# Reshaping a minibinder against a bacterial lipocalin-like protein

Our starting design is a 70-residue minibinder that lays two helices across the strands and a neighboring loop of its target, a bacterial lipocalin-like domain-containing protein. All the structures and binding effects described here are computed; none has been measured.

The target: MTLAEDLIGTWRLRSRVDHLPDGSVNPEPSLGPDPLGLLIYDRAGNFAAQFMRRDRSSIEPADAASATERQRGRISSNNSTAVGGYDAYFGTYAVDESTSEVTQTLDAALTPSDVGGVVTREMHIVDQELVIRIALTTGEGVAVVRTLRWSREA

The starting binder: DDDDEDEDESGDRRRTREEIIENMIEFMEQLEKYGRRASQRGNPEAREQFERMMEQFMEEMREVMEEAEQ

Backbone model:
Amino acid sequence: MTLAEDLIGTWRLRSRVDHLPDGSVNPEPSLGPDPLGLLIYDRAGNFAAQFMRRDRSSIEPADAASATERQRGRISSNNSTAVGGYDAYFGTYAVDESTSEVTQTLDAALTPSDVGGVVTREMHIVDQELVIRIALTTGEGVAVVRTLRWSREA
Amino acid sequence: DDDDEDEDESGDRRRTREEIIENMIEFMEQLEKYGRRASQRGNPEAREQFERMMEQFMEEMREVMEEAEQ
């Protein structure tokens, strides 16, 4: 089964963790330590992703409209800010089977600076778990490796 | 199935030197992949990001070496 065929479906976020080079956890404040998430890849070449911090219902109205992180280079990884603890985007994707890399074009994004972005991620699926690893600089300028783990939805 | 590990549930245990070195190797592997992609695209912003990440990685490595001296 190819990565492209295996990706098709609906995925539920199980963890999203940033690690420093020494392996310690670097908290990510835009979505918090254990966000909810849903990721869909369809057969027509579309993908959609949504993320929400668990305590979003407790956020003050003024803070609900604010981005958590503001200053980054244009090529920073998407999903590095959130609006009131929420991030969402969709677009198209392509799979390179030789490298296990998935390139995603963000046609739409809640974070305005992410619109039109093109990002490439290494992805692996083993036993219905999708693992994505991303080297990136956080909005605070800290270099991390982000690991996202997703389980296939029933 | 008997667990006699004394780690607290927060994972608040000290990392061994071996664990730190292993983590740094894995981090460098991801940096190398990022750097390769940045080079292929010729994007100046991606190159700046890579340089900053490499600087931080080198500083972290220096701190690990200094701690081993102590």
């Amino acid at each position: 089964m190819t990565l492209a065929e295996d990706l098709i479906g609906t995925w539920r976020l199980r963890s999203r963790v940033d690690h420093l080079p020494d392996g310690s956890v670097n908290p990510e404040p835009s979505l918090g330590p254990d966000p909810l998430g849903l990721l869909i890849y369809d057969r027509a070449g579309n993908f959609a992703a949504q993320f929400m911090r668990r305590d979003r219902s407790s956020i003050e109205p003024a803070d609900a409209a604010s981005a958590t992180e503001r200053q980054r280079g244009r090529i920073s990884s998407n999903n590095s800010t959130a609006v009131g603890g929420y991030d969402a985007y969709f677009g198209t994707y392509a799979v390179d089977e030789s490298t296990s890399e998935v390139t995603q074009t963000l046609d739409a994004a809640l974070t305005p600076s992410d619109v039109g972005g093109v990002v490439t991620r290494e992805m692996h699926i083993v036993d219905q778990e999708l693992v994505i690893r991303i080297a990136l600089t956080t909005g605070e300028g800290v270099a991390v490796v982000r690991t996202l783990r997703w389980s296939r939805e029933a | 199935d008997d667990d006699d590990e004394d780690e607290d549930e927060s994972g608040d245990r000290r990392r061994t030197r071996e664990e730190i070195i292993e983590n740094m190797i894995e981090f460098m592997e991801q940096l190398e992949k990022y750097g390769r992609r940045a080079s292929q695209r010729g994007n100046p912003e991606a190159r700046e990001q890579f340089e900053r990440m490499m600087e931080q990685f080198m500083e972290e490595m220096r701190e690990v070496m200094e701690e081993a001296e102590q």

On the binder's first helix, F27 nestles among target L20, P21, A143, V144 and V145, while K33 and R37 form salt bridges with target E122 and E101. From the second helix, M53 and Q56 meet the strand around target A143.

Each trial makes its swaps in the best binder so far, the current lead. Target residues are always marked as such; the rest belong to the binder.

## Trial 1: D8R and E60T

D8, early in the first helix, has no lasting target contact, while E60, on the second, rests against target P21. Predicted affinity rises, and this becomes the current lead. T60 keeps the proline contact and R8 stays free. Shedding negative charge may suit this acidic target, though we cannot credit either swap alone.

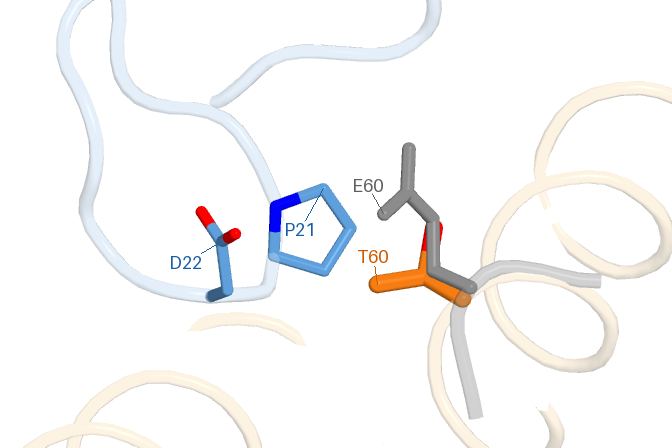
E60T beside target P21 and D22, with the old side chain gray, the new one orange and target residues blue. Here and below, any dashes link polar atoms that lie close in one sampled model; some don't hold up in repeat predictions, and the text doesn't count them.

## Trial 2: E45M, E48G, Q56N and F57L

On the second helix, Q56 hydrogen-bonds to the backbone of target G141 and A143, and F57 meets target P21. E45 grazes target G73 and R74; E48 has no partner. The modelled interaction gets much weaker, and the binder cannot be placed reliably. Asparagine may be too short for those bonds, and glycine may loosen the helix.

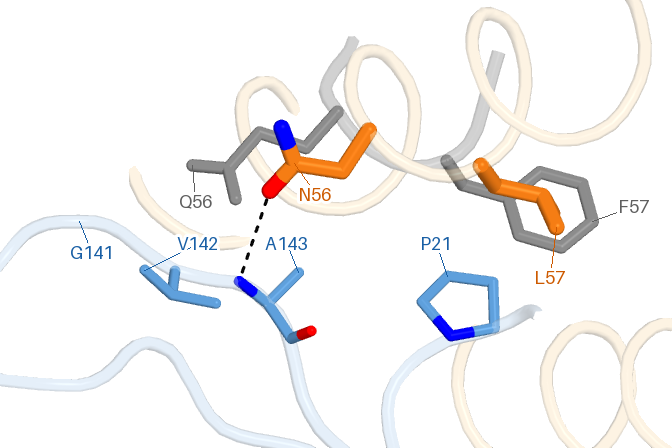
Q56N and F57L with target P21, G141, V142 and A143.

## Trial 3: L31V and R37V

In the first helix, L31 brushes target A135, while R37 pairs with target E101 and hydrogen-bonds to the backbone of target T120. The variant comes out behind in the prediction. V37 still touches target T120 but loses both polar links, a plausible cause. Q56 also loses its bond to target G141, and F57 its contact with target P21.

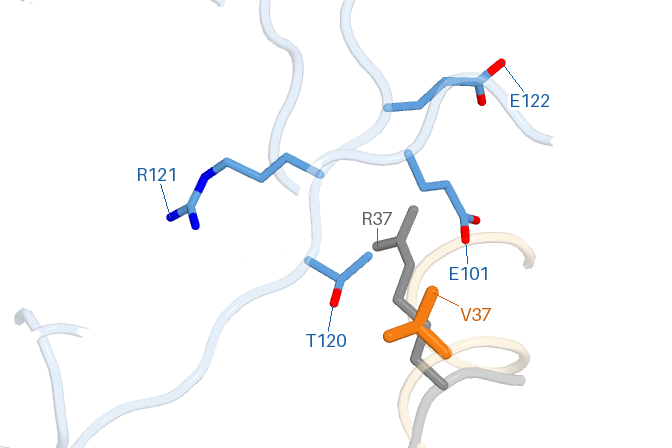
R37V with target E101, T120, R121 and E122.

## Trial 4: M24Q, L31S, Y34F and Q56K

M24 shares a backbone hydrogen bond with target P21, L31 and Y34 lie by target A135, and Q56 bonds to the target backbone. This set is computed to be strongly unfavorable. No dependable placement emerges. Lysine cannot both donate and accept hydrogen bonds as glutamine does, and polar residues at 24 and 31 may weaken the binder's own packing.

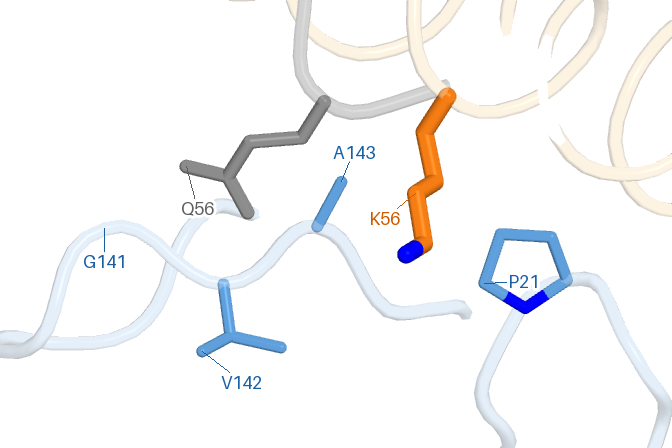
Q56K with target P21, G141, V142 and A143.

## Trial 5: K33R and Q49N

K33 makes a salt bridge with target E122, and Q49, on the second helix, leans on target T137 and hydrogen-bonds to it. Predicted affinity falls sharply. Both polar links survive, but N49 loses the packing and the binder shifts. Perhaps the altered side-chain lengths keep their partners only at a cost to the overall fit.

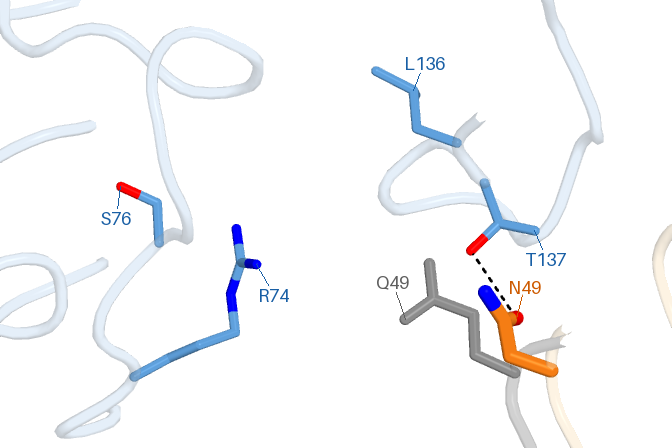
Q49N with target R74, S76, L136 and T137.

## Trial 6: F27V and E48K

F27 spans the hydrophobic patch between target P21 and V145, whereas E48 has no stable contact. In the prediction, the pair scores far below the current lead, leaving the binding arrangement uncertain. The likelier cause is F27V, since a small valine can hardly cover both loop and strand as the ring does.

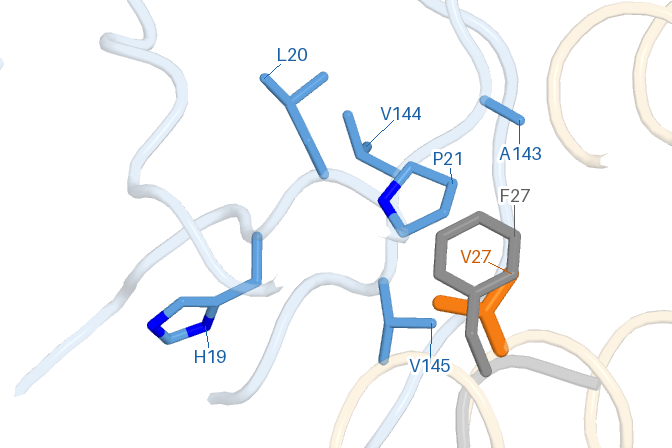
F27V with target H19 to P21 and A143 to V145.

## Trial 7: Q30E, K33R, R36H and R37L

Along the first helix, Q30 lies against target R133 and V145, K33 pairs with target E122, and both arginines pair with target E101. The modelled interaction weakens greatly. E30 and R33 keep their contacts, but both bridges to target E101 vanish. A less positive helix probably suits these glutamates poorly.

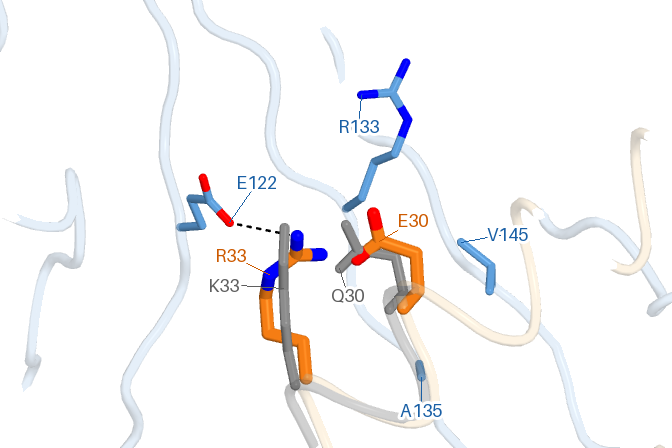
Q30E and K33R with target E122, R133, A135 and V145.

## Trial 8: R36V and E45K

R36 forms a salt bridge with target E101, and E45 skims target G73 and R74. Together the swaps are computed to be unfavorable. V36 loses touch with the target, and K45 only brushes target I75. The missing bridge may explain this, as may valine's poor fit in helices.

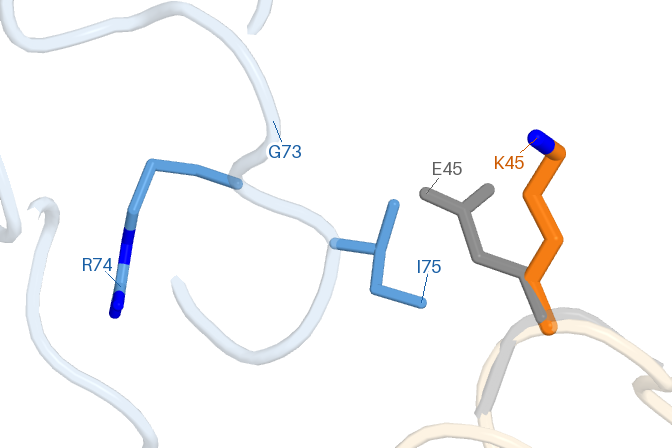
E45K with target G73, R74 and I75.

## Trial 9: K33P and Y34K

These neighbors contact target E122 and A135, respectively. Here predicted affinity falls. K34 gains a hydrogen bond to the backbone of target A135, but P33 gives up the salt bridge. That loss, with proline's tendency to disrupt a helix, probably outweighs the gain.

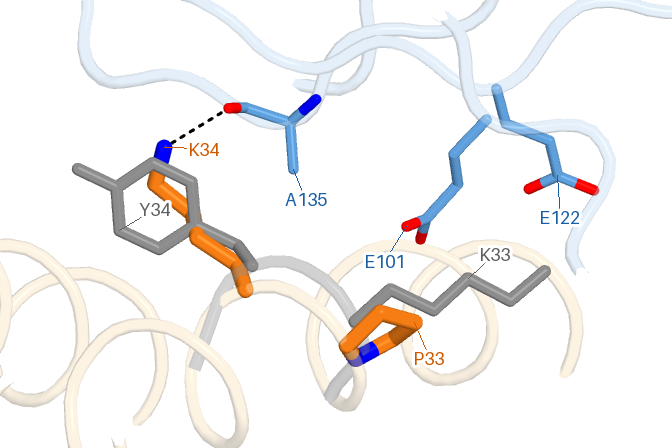
Y34K and K33P with target E101, E122 and A135.

## Trial 10: I20M, R36D, E45D and Q49R

I20 rests on target D22, R36 pairs with target E101, E45 grazes target G73 and R74, and Q49 bonds to target T137. The prediction puts this variant far behind. The bridge and hydrogen bond disappear, and the new residues make faint contact at most. D36 may also be repelled by target E101.

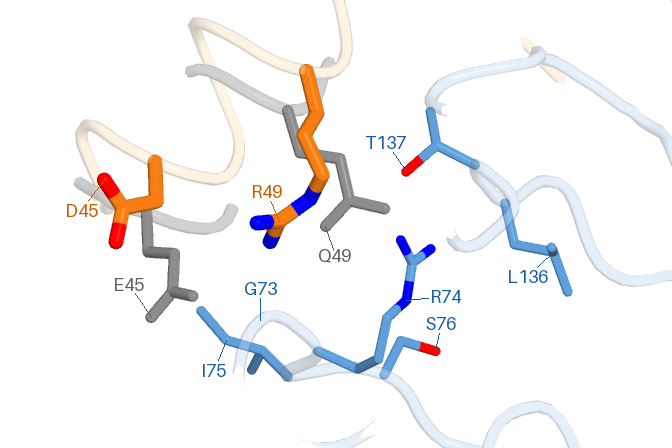
Q49R and E45D with target G73 to S76, L136 and T137.

## Trial 11: M24H, Q30Y, Y34V and Q56W

M24 bonds to target P21, Q30 and Y34 cover target R133, V145 and A135, and Q56 bonds to target G141 and A143. The modelled interaction becomes far weaker, with no trustworthy geometry to inspect. Bulky rings may fit badly where slender glutamines lie against the strands.

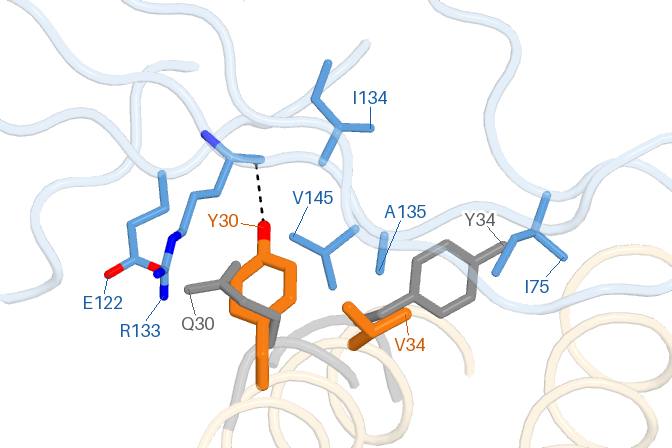
Q30Y and Y34V with target I75, E122, R133 to A135 and V145.

## Trial 12: I20K and M65K

I20 touches target D22 in the loop, while M65, late in the second helix, is off the interface. This pair comes out ahead in the prediction and becomes the current lead. K20 keeps the contact and K65 makes none. A positive charge near the aspartate may help, although no salt bridge appears.

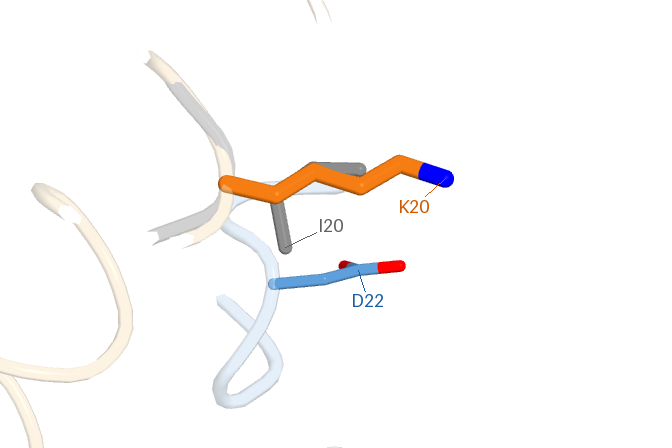
I20K with target D22.

## Trial 13: N23H and E48A

N23 sits against target D22 and G23 and hydrogen-bonds to the aspartate's backbone; E48 remains unengaged. Predicted affinity is essentially unchanged, so the current lead stays. H23 retains the packing without the hydrogen bond, suggesting that this bond is dispensable.

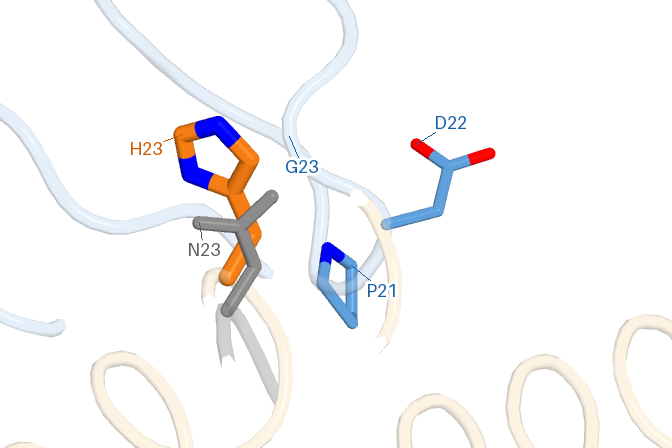
N23H with target P21, D22 and G23.

## Trial 14: E18P and Q30M

E18 has no target partner. Q30, still against target R133 and V145, also hydrogen-bonds to target E122 in the current lead. The change is computed to be highly unfavorable. M30 adds contacts with target I134 and A135 but loses that bond, while R37, M53 and Q56 also give up interactions. Either the missing amide or a proline in the first helix could unsettle the fit.

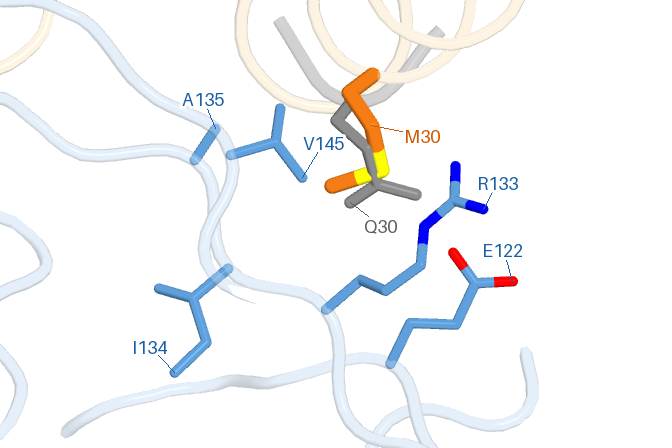
Q30M with target E122, R133 to A135 and V145.

## Trial 15: N23T, Q30D, R41V and Q49S

N23, Q30 and R41 hydrogen-bond to target D22, E122 and V118, respectively, while Q49 now only grazes target T137. Predicted affinity drops steeply, and the binder's position is unresolved. Shorter side chains may miss their partners, and D30 could repel target E122.

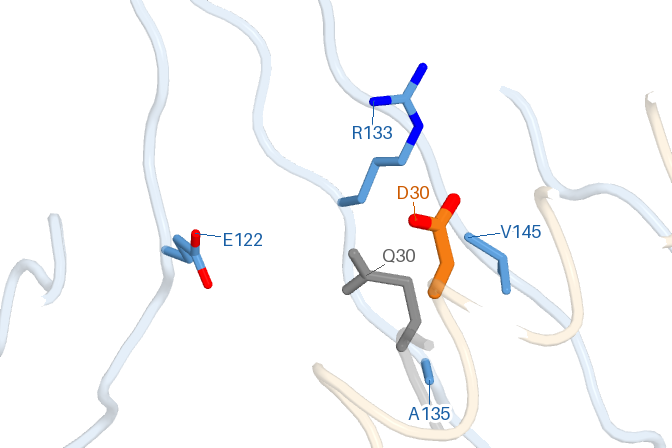
Q30D with target E122, R133, A135 and V145.

## Trial 16: E45W, Q49H, M53L and Q56L

E45 is now free and Q49 skims target T137, while M53 sits on target L136 and A143, near Q56's backbone bonds. The variant scores far below the current lead in the prediction, without a credible placement. Leucine cannot reproduce Q56's hydrogen bonds, which is one possible cause.

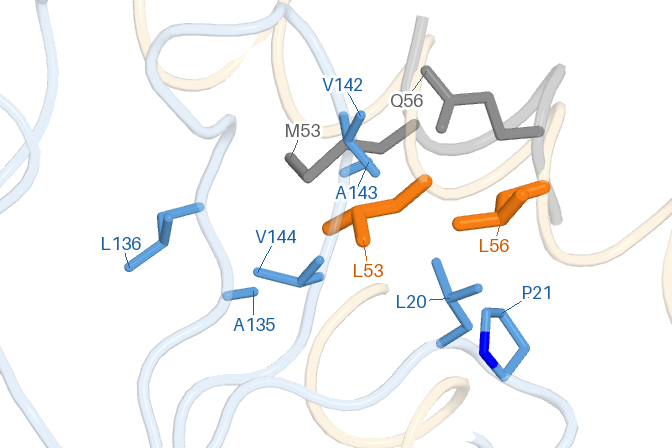
M53L and Q56L with target L20, P21, A135, L136 and V142 to V144.

## Trial 17: N23Q and M53I

N23 meets the loop at target D22 and G23, and M53 meets the strands at target L136 and A143. A much weaker modelled interaction results, with no reliable contacts to read. Branched isoleucine may fit poorly where flexible methionine lies, though N23Q could contribute.

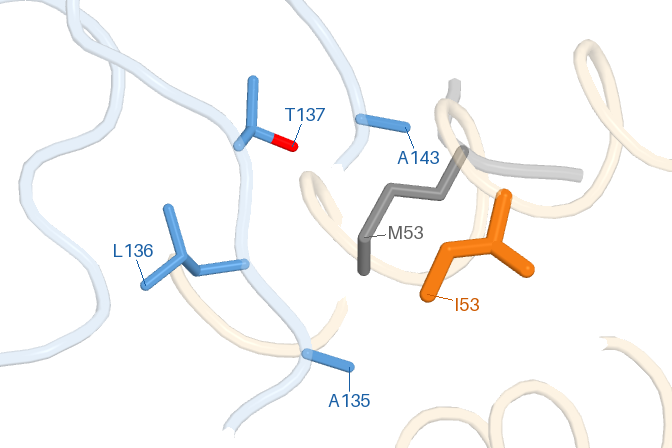
M53I, laid onto the earlier design's pose, with target A135, L136, T137 and A143.

## Trial 18: D6G, S10A, N23H and R47M

Of these residues, only N23 steadily engages the target, at its D22 and G23. Predicted affinity rises, giving a new current lead. H23 again keeps the packing without the hydrogen bond, and the others stay off the interface. Since N23H was neutral alongside E48A, the accompanying swaps may matter, but the contacts do not show how.

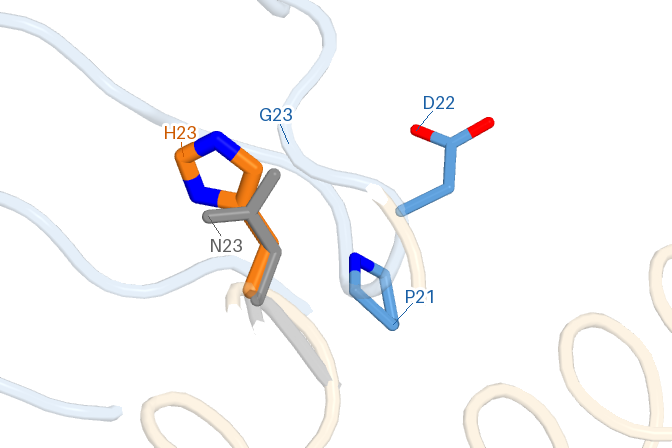
N23H beside target P21, D22 and G23.

## Trial 19: M24F, Y34Q, R37S and M53I

M24 holds target P21, Y34 covers target A135, R37 pairs with target E101, and M53 lies across target A135, L136 and A143. This combination finishes far behind in the prediction, with no clear binding arrangement. Serine cannot make the salt bridge, and the other swaps probably disturb hydrophobic packing.

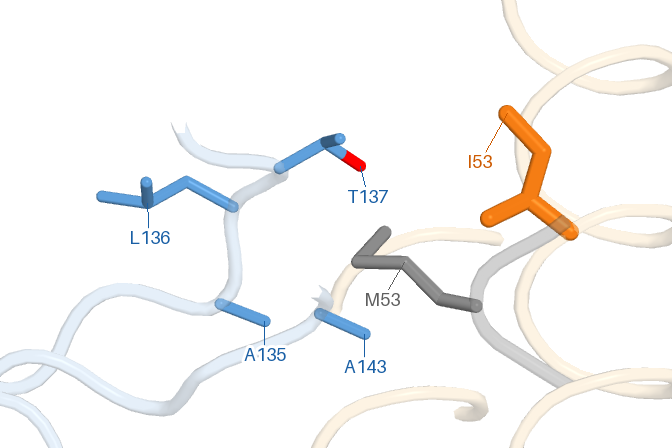
M53I, superimposed on the earlier design's pose, with target A135 to T137 and A143.

## The design with D6G, D8R, S10A, I20K, N23H, R47M, E60T and M65K

The best design overall comes from trial 18 and carries forward the swaps of trials 1 and 12. In the prediction it scores far above the start, and its interface is modelled with confidence.

Its sequence: DDDDEGEREAGDRRRTREEKIEHMIEFMEQLEKYGRRASQRGNPEAMEQFERMMEQFMETMREVKEEAEQ

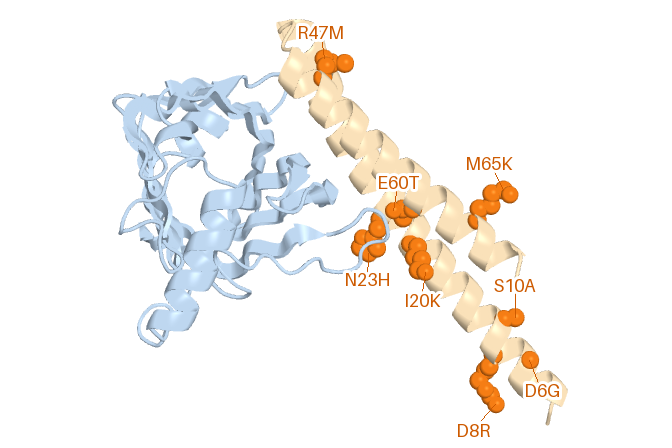
The whole final complex, with the target pale blue, the binder pale orange and side chains that differ from the start as orange spheres.

## What this target wants from a binder

The predictions favor a hydrophobic center: an aromatic F27 spanning target P21 and V145, flexible M53 over target L136 and A143, and Y34 on target A135. Beside it, they favor hydrogen bonds to the target backbone, from M24's main chain to target P21 and from Q56 to target G141 and A143.

They also favor long polar or positive side chains facing the acids: Q30 and K33 at target E122, and arginines at 36 and 37 near target E101, although only R37 keeps that bridge in the final model. The room for change lies along the target's P21 to G23 loop, which accommodates K20, H23 and T60, and away from the interface.

The predictions discourage shrinking F27, branching position 53, replacing Q30 or Q56, stripping those positive charges, or putting proline in the first helix. Even conservative swaps can be costly in the models. Because every trial combines swaps, each of these single-position preferences remains an inference.